# A minibinder on the surface of a cobalamin B12-binding domain

The surface this binder covers has two main patches. One is built around neighboring tyrosine and phenylalanine rings, and the other around a helix end that presents a tryptophan, a glutamate and a nearby asparagine. They belong to the target, a cobalamin B12-binding domain protein from Thermodesulfobacteriota. All structures and outcomes described here are computed predictions, and none has been checked by experiment.

Target sequence: MISENVYNNYLDHLLGGRRAQCARIVQELLDQEIAIKDLYSGLFQESLYETGRLWERNKISVAREHLVTAITEGLMNLVYPAMFGKEKNGKSAVVSCVPNEPHRVGAKMASDVFELHGWSVYFLGADTPIDDLLRFVERVKPDLVGLSCSAYFNFPNLILEIEALKAEFASLDIAVGGRVLAIENLDSINKYPNTMCIHSLPELEDMLQSSRFVVA

Starting binder, 65 residues: MTNEEIAEIVKEESKRKIEELGINSEEGVKKLIKKEISKFISPSDEEPFEEVFRQVMYRLIGGPG

Predicted starting complex, target first:
């Protein structure tokens, strides 16, 4: 677990834009053999949530929020090599943000969690066109597609992607995540077979450990 | 009404109008939200206007893109 003192020191450097100091703290935690999942949830995700709350409360600018997000993405890349050598389980996932969705950090965190659990992951990033996603899925034949949607105005694109995937890959498992799940009636998503809503990284981990994936 | 109560009303109206009008861009959503806030708070009341704006944006878009 991340101590309150370590977290507060990290957050102070992060909000101050002190990238090297943030990296030093992350490296020290890695040297102490912190569980990677605790680093992601207790440091990265929690500090991004706090940054979002500070922005919401008009305590920081858009530029500051963007700086925090950029530093955090770089630190996740610093941590990624610590996942090398994980035993692969033979499963693969394609993870993509829906069209016009610029908020990618949550989907990137989810992709890294898949890898922690032995999955091979194709993280396509932000704003992948529907047709390009379909052709990529056809070639790779993943066990699951993860779709991320955060801005409410992108919800129609999410539904279009689910429908397009289901039309071509009827038995494909789809996991949906993102802030849109806090806004929409989940029945609009849950009505699709083999499709589920994932509200958090712990819930994603529960899904990855359940027999539900193996049996449809 | 408190700013939090105004934000909830504006969020629900903006959500409905995004669906009704087919608004599909961040800039379009920003314009809509500001128009809805103006029914309750003058744009010249900069601090409460911005507070409500950010609360609604956070809920509908997830913060600055």
């Amino acid at each position: 677990m991340i101590s309150e003192n370590v977290y507060n020191n990290y957050l102070d450097h992060l909000l101050g834009g002190r990238r090297a100091q943030c990296a030093r703290i992350v490296q020290e935690l890695l040297d102490q053999e912190i569980a990677i999942k605790d680093l992601y949830s207790g440091l990265f995700q929690e500090s991004l949530y706090e940054t979002g709350r500070l922005w919401e409360r008009n305590k920081i600018s858009v530029a500051r929020e963007h700086l925090v997000t950029a530093i955090t993405e770089g630190l996740m890349n610093l941590v990624y090599p610590a996942m090398f050598g994980k035993e692969k389980n033979g499963k693969s996932a394609v993870v993509s943000c829906v069209p016009n969705e610029p908020h990618r950090v949550g989907a990137k965190m989810a992709s890294d969690v898949f890898e922690l659990h032995g999955w091979s992951v194709y993280f396509l990033g932000a704003d992948t066109p529907i047709d390009d996603l379909l052709r990529f899925v056809e070639r790779v034949k993943p066990d699951l597609v993860g779709l991320s949607c955060s801005a409410y105005f992108n919800f129609p694109n999410l539904i279009l992607e689910i429908e397009a995937l289901k039309a071509e890959f009827a038995s494909l498992d789809i996991a949906v995540g993102g802030r849109v799940l806090a806004i929409e009636n989940l029945d609009s998503i849950n009505k699709y077979p083999n499709t589920m809503c994932i509200h958090s990284l712990p819930e994603l981990e529960d899904m990855l450990q359940s027999s539900r994936f193996v049996v449809a | 009404m408190t700013n939090e109560e105004i934000a909830e009303i504006v969020k629900e109206e903006s959500k409905r109008k995004i669906e009704e009008l087919g608004i599909n861009s961040e800039e379009g959503v920003k314009k809509l939200i500001k128009k809805e806030i103006s029914k309750f708070i003058s744009p010249s009341d900069e601090e409460p206007f911005e507070e409500v704006f950010r609360q609604v944006m956070y809920r509908l878009i997830g913060g600055p893109g």

The binder's first two helices meet the aromatic patch at target Y152 and F153. Its third helix runs past target W55, E56 and N58 before reaching the same rings. Each candidate is made from the running best, initially the starting binder, and compared with it.

## Around the aromatic patch

The first candidate combines K15->W and G62->Q. Binder K15, in helix 1, lies against target Y152 and I183 and hydrogen-bonds to the I183 backbone, while G62, in the loop after helix 3, grazes target H103 and R179. From what the model says, the pair likely diminishes binding greatly, and it is dropped. No reliable bound arrangement emerges, so the damage cannot be assigned to either substitution.

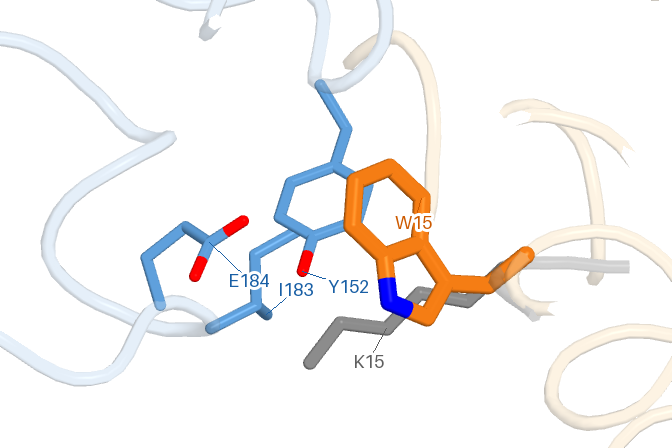
K15->W near target Y152, I183 and E184, with the old side chain gray, the new one orange and target residues blue. Throughout, dashed lines are the polar contacts of just the one model drawn; the description keeps to bonds found in a majority of the models.

V29->T changes a helix 2 valine that rests on target F153. The predicted interaction gains strength over the running best, and T29 is carried forward. Threonine keeps valine's branched shape but trades a methyl for a hydroxyl. It only brushes the target ring, so the contacts do not explain the gain.

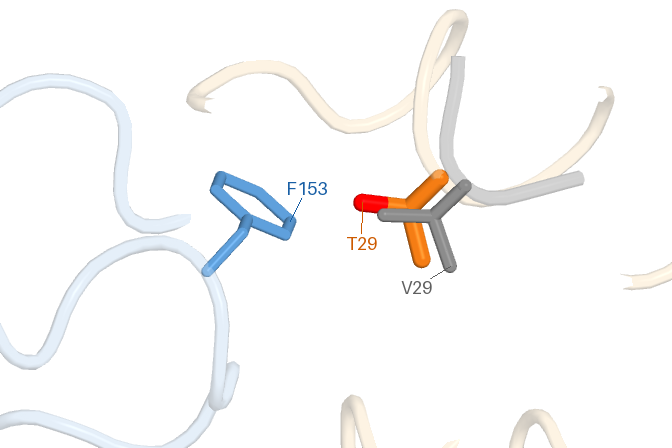
V29->T beside target F153.

G62->P replaces the binder's loop glycine, which lightly touches target H103 and R179. The substitution is a large predicted loss for binding and is discarded. The model cannot place this variant with confidence. Glycine allows backbone angles that other residues disfavor, and a need for that freedom, or simply for space, would fit both this result and the earlier pair containing glutamine.

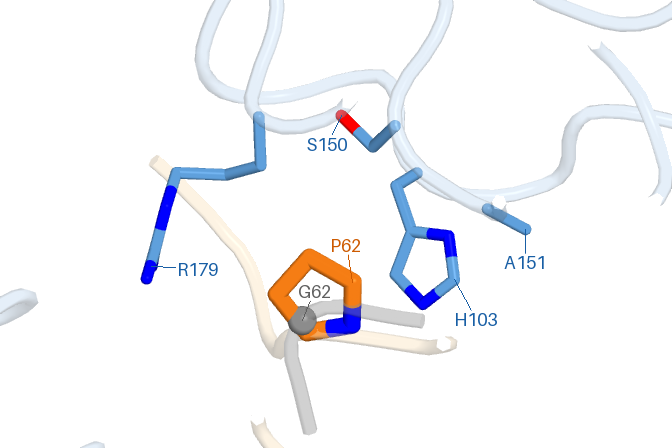
G62->P among target H103, S150, A151 and R179.

S25->F puts an aromatic ring on the loop before helix 2, where serine makes only glancing contact with target F153. With this substitution on the binder, computed binding is far down against the running best, so S25 stays. There is no trustworthy complex to inspect, though one possibility is that the ring is too bulky for this spot.

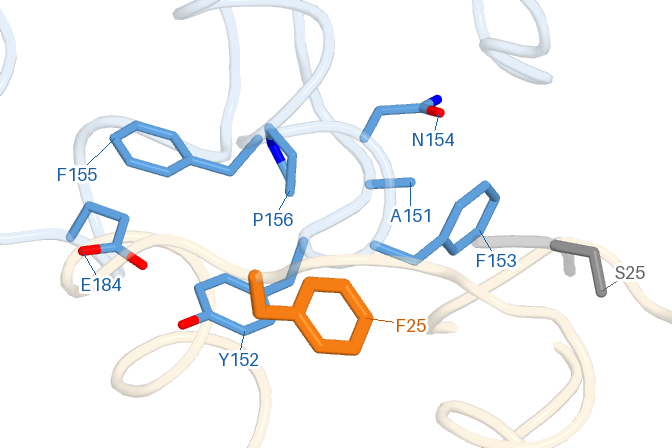
S25->F, overlaid on the earlier design's pose, near target Y152, F153 and N154.

L60->V shortens a residue late in helix 3 whose backbone hydrogen-bonds to that of target Y152. For this variant, we'd expect binding to be weaker than the running best's, and leucine is retained. The backbone bond survives, so the cause probably lies elsewhere. Valine branches close to the main chain, which generally suits a helix less well.

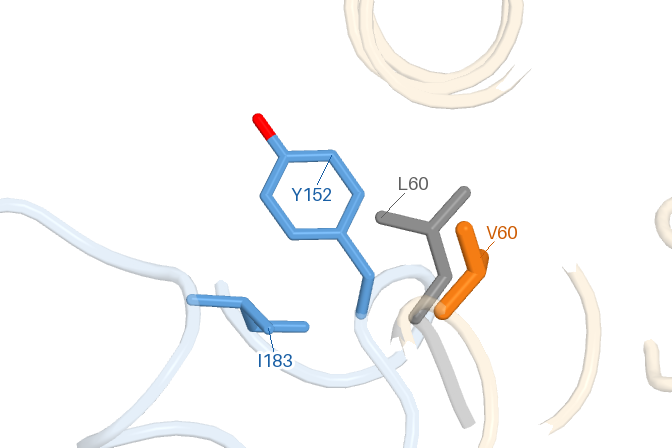
L60->V beside target Y152 and I183.

## Charged and polar contacts of helices 1 and 3

R54->W replaces a well-connected arginine in binder helix 3. It hydrogen-bonds to target N58 and to the backbones of target W55 and I60, while lying against W55, E56 and N58. The model suggests that the substitution likely diminishes binding severely, and R54 stays. No dependable pose is found. Tryptophan has a single side-chain donor on a rigid ring, so it probably cannot reproduce the bonds made by arginine's branched tip.

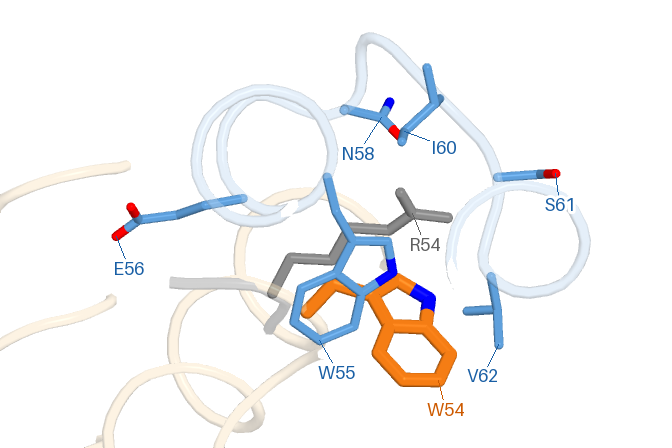
R54->W among target W55, E56, N58 and I60.

Q55->K alters the next binder residue, a glutamine that just reaches target E56. The modelled interaction keeps about the strength of the running best, which remains unchanged. Lysine settles against the target glutamate without forming a salt bridge, which may be why the added positive charge makes so little difference here.

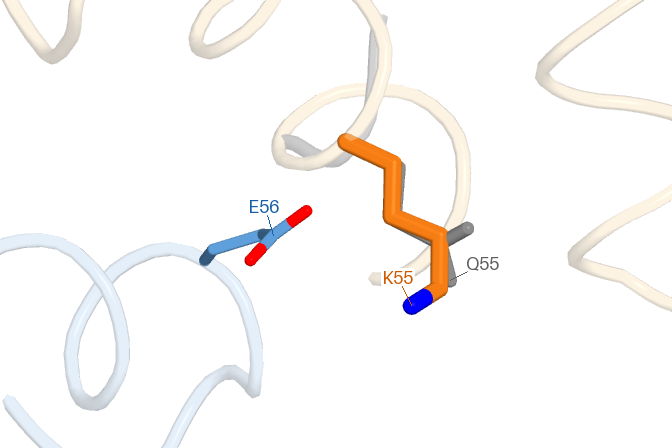
Q55->K beside target E56.

E19->R reverses a charge in helix 1. The binder glutamate leans on target Y152 and hydrogen-bonds to it, but also sits near the negative charge of target E184. The substitution is a predicted gain for binding and joins the running best. Arginine still lies against the tyrosine and now forms a salt bridge with target E184. Turning repulsion into attraction is the likely benefit.

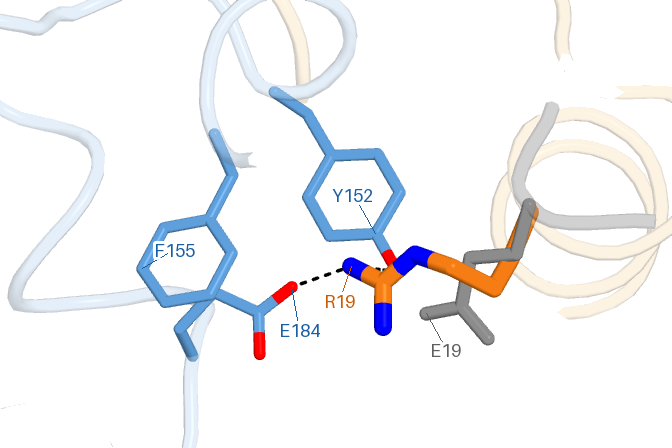
E19->R near target Y152, F155 and E184.

E51->N removes a charge from helix 3, where the glutamate skims target E56. With asparagine on the binder, computed binding is up against the running best, and N51 is kept. It hydrogen-bonds to target N58, and binder Y58 picks up contact with target R53. The neutral amide plausibly helps both by supplying that bond and by removing an acid from beside another acid.

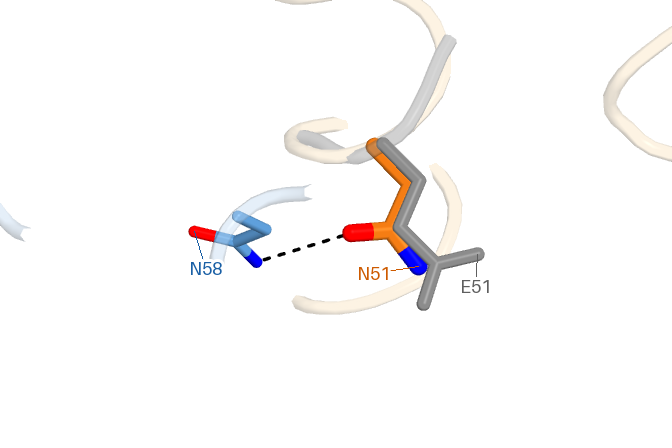
E51->N beside target N58.

R19->F and E50->H arrive together. Binder R19 holds the salt bridge to target E184 and rests on Y152, while E50, in helix 3, scarcely meets target N58. We'd expect this candidate to bind much more weakly than the running best, and neither substitution is kept.

Binder H50 hydrogen-bonds to target N58, and the backbones of binder G63 and P64 bond to target H103. However, F19 has no salt bridge and only grazes target Y152, while binder Y58 and L60 lose their packing on target R53 and Y152, respectively. The lost charge pair is a reasonable suspect, but the two substitutions cannot be separated here.

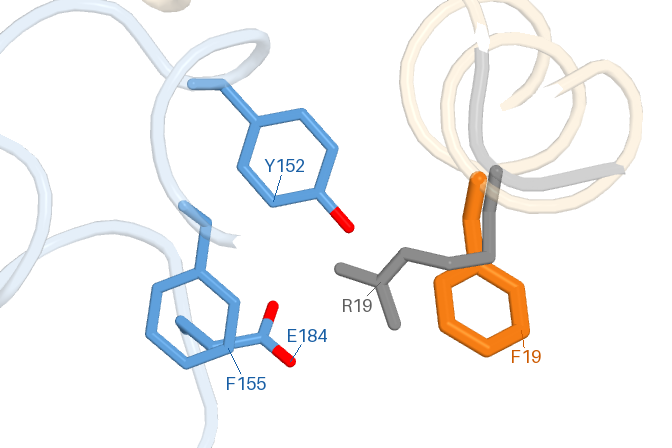
R19->F near target Y152, F155 and E184.

## Helix 2 and the rim around target F153

E26->W enlarges a helix 2 residue that lies against target F153. According to the model, this likely diminishes binding, and the candidate is set aside. Tryptophan spreads over target P102, H103, A151 and F153 and hydrogen-bonds to the backbone of target N100. Binder N24 also bonds to N100, and T29 closes onto F153.

Elsewhere, the hydrogen bonds from binder N51 to target N58 and from the binder I61 backbone to target H103 disappear, as does the contact of binder Y58 with target R53. Accommodating the large ring may shift the binder enough to cost more than it gains locally.

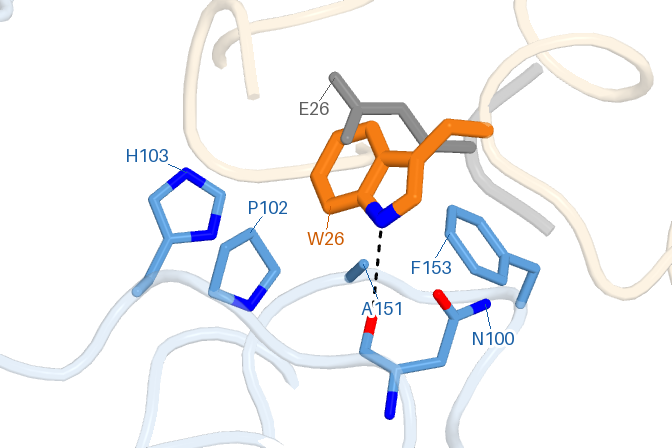
E26->W among target N100, P102, H103, A151 and F153.

E26->T is paired with Q55->K. Beforehand, binder E26 rests on target F153, and Q55 makes faint contact with target E56. The predicted interaction gains strength over the running best, and both substitutions are carried forward. T26 lightly touches target P102 and F153, while K55 forms a salt bridge with target E56. The bridge is an appealing explanation, but lysine alone made no clear difference in an earlier background. The gain could come from threonine, from lysine in its changed surroundings, or from both.

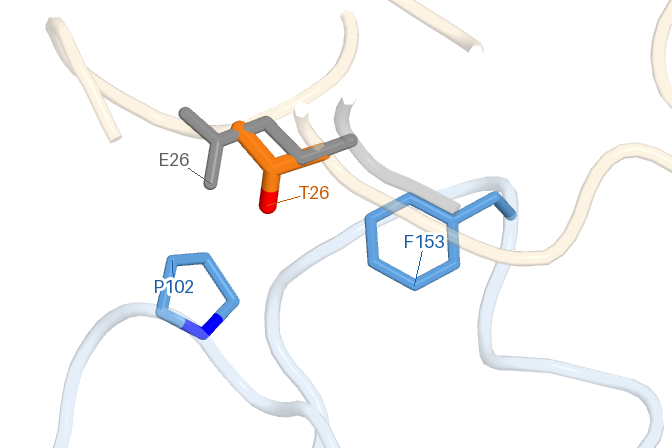
E26->T beside target P102 and F153.

T26->M lengthens the binder side chain that now skims target P102 and F153. The substitution is predicted to be roughly binding-neutral, so T26 stays. Methionine sits more fully against both target residues, which suggests that extra nonpolar contact at this rim is worth little.

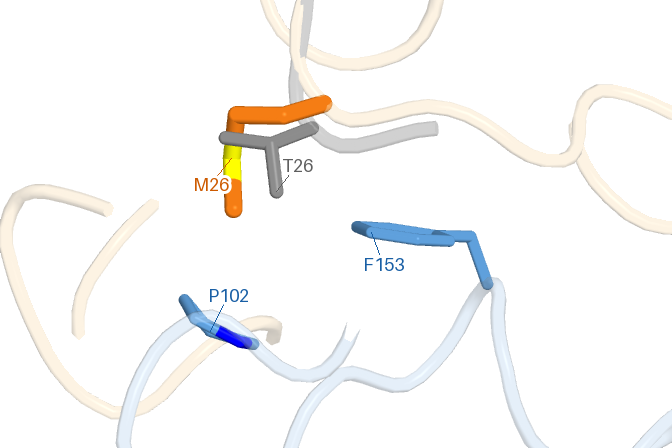
T26->M beside target P102 and F153.

## Along helix 3, from target N58 to Y152

E50->T changes the helix 3 glutamate at the fringe of target N58. With threonine on the binder, modelled binding is down against the running best, and E50 is retained. Contact with the target asparagine remains marginal and offers no explanation. The cost may lie in the lost charge or in threonine's weaker preference for helices.

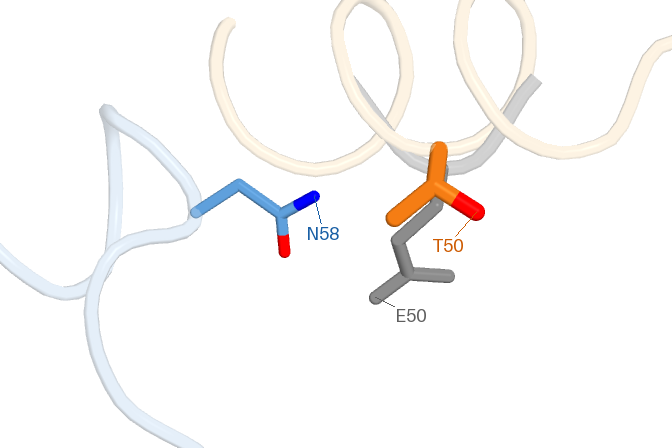
E50->T near target N58.

E50->D keeps the charge but shortens the same binder residue, again starting from slight contact with target N58. We'd expect weaker binding than the running best's, and the glutamate stays. Aspartate also hardly reaches the target, and its negative charge is apparently not enough. Glutamate favors helices more than aspartate, threonine or histidine does, so support for helix 3 would fit every variant at this position.

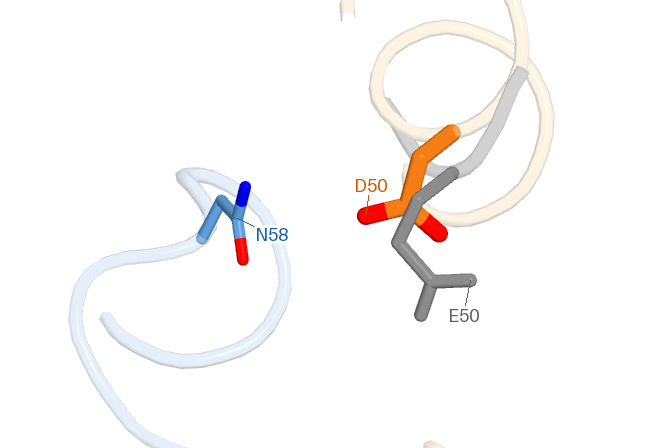
E50->D near target N58.

I23->V comes with L60->F. Binder I23, in the loop after helix 1, brushes target F153, while L60 lies against target Y152 and shares a backbone hydrogen bond with it. From what the model says, the pair likely has little effect on binding, and it is not adopted. Both new residues keep their predecessors' contacts, although binder K55 loses its salt bridge and I61 no longer rests on target A151. Phenylalanine seems tolerated, but opposing effects of the two substitutions could be cancelling.

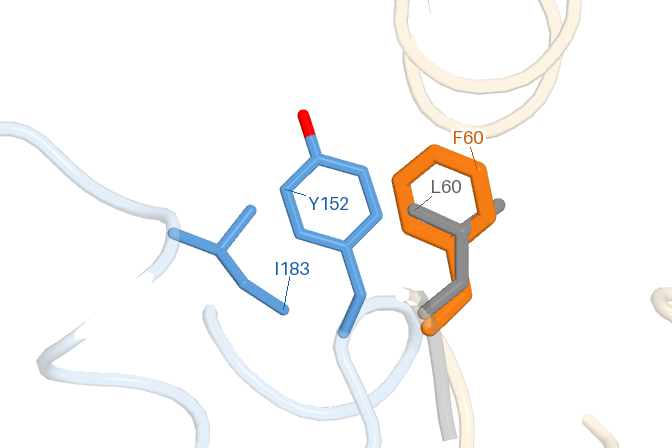
L60->F beside target Y152 and I183.

## The whole interface

The best design carries E19->R, E26->T, V29->T, E51->N and Q55->K. It is predicted to bind far better than the starting binder, and its interface is modelled with confidence.

Final sequence: MTNEEIAEIVKEESKRKIRELGINSTEGTKKLIKKEISKFISPSDEEPFENVFRKVMYRLIGGPG

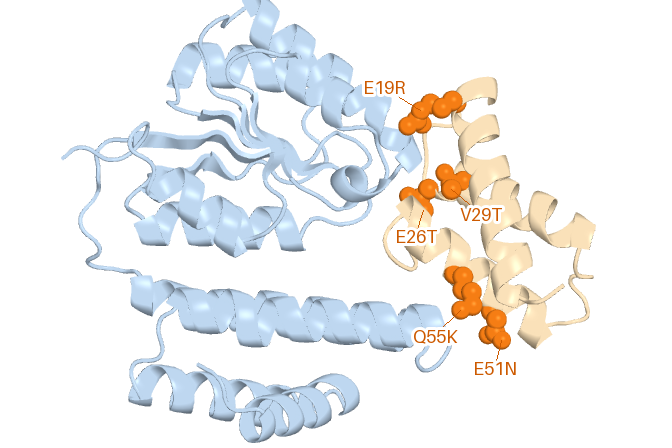
The final complex, with the target pale blue, the binder pale orange and side chains that differ from the start shown as orange spheres.

At the aromatic patch, the predictions favor covering target Y152 and F153 with nonpolar surface from binder I18, L60 and I61 and the long side chains of K15 and R19. The backbones of binder L60 and I61 add hydrogen bonds to target Y152 and H103. At binder position 19, the preference is for a long, positive side chain that also reaches target E184.

At the other patch, they favor arginine at binder position 54 for its hydrogen bonds and a neutral amide at 51 facing target N58. Lysine at 55 pairs with target E56, though its predicted gain appears only together with E26->T. Binder M57, Y58 and P64 complete the packing around target W55 and E56, but are never varied.

Around the edges, the predictions favor threonine at binder position 29, threonine or methionine at 26, glutamate at 50 and glycine at 62. They argue against large rings at 25, 26 and 54, proline at 62, and poorer helix formers at 50 and 60. Added contacts deserve caution wherever they come at the expense of existing ones.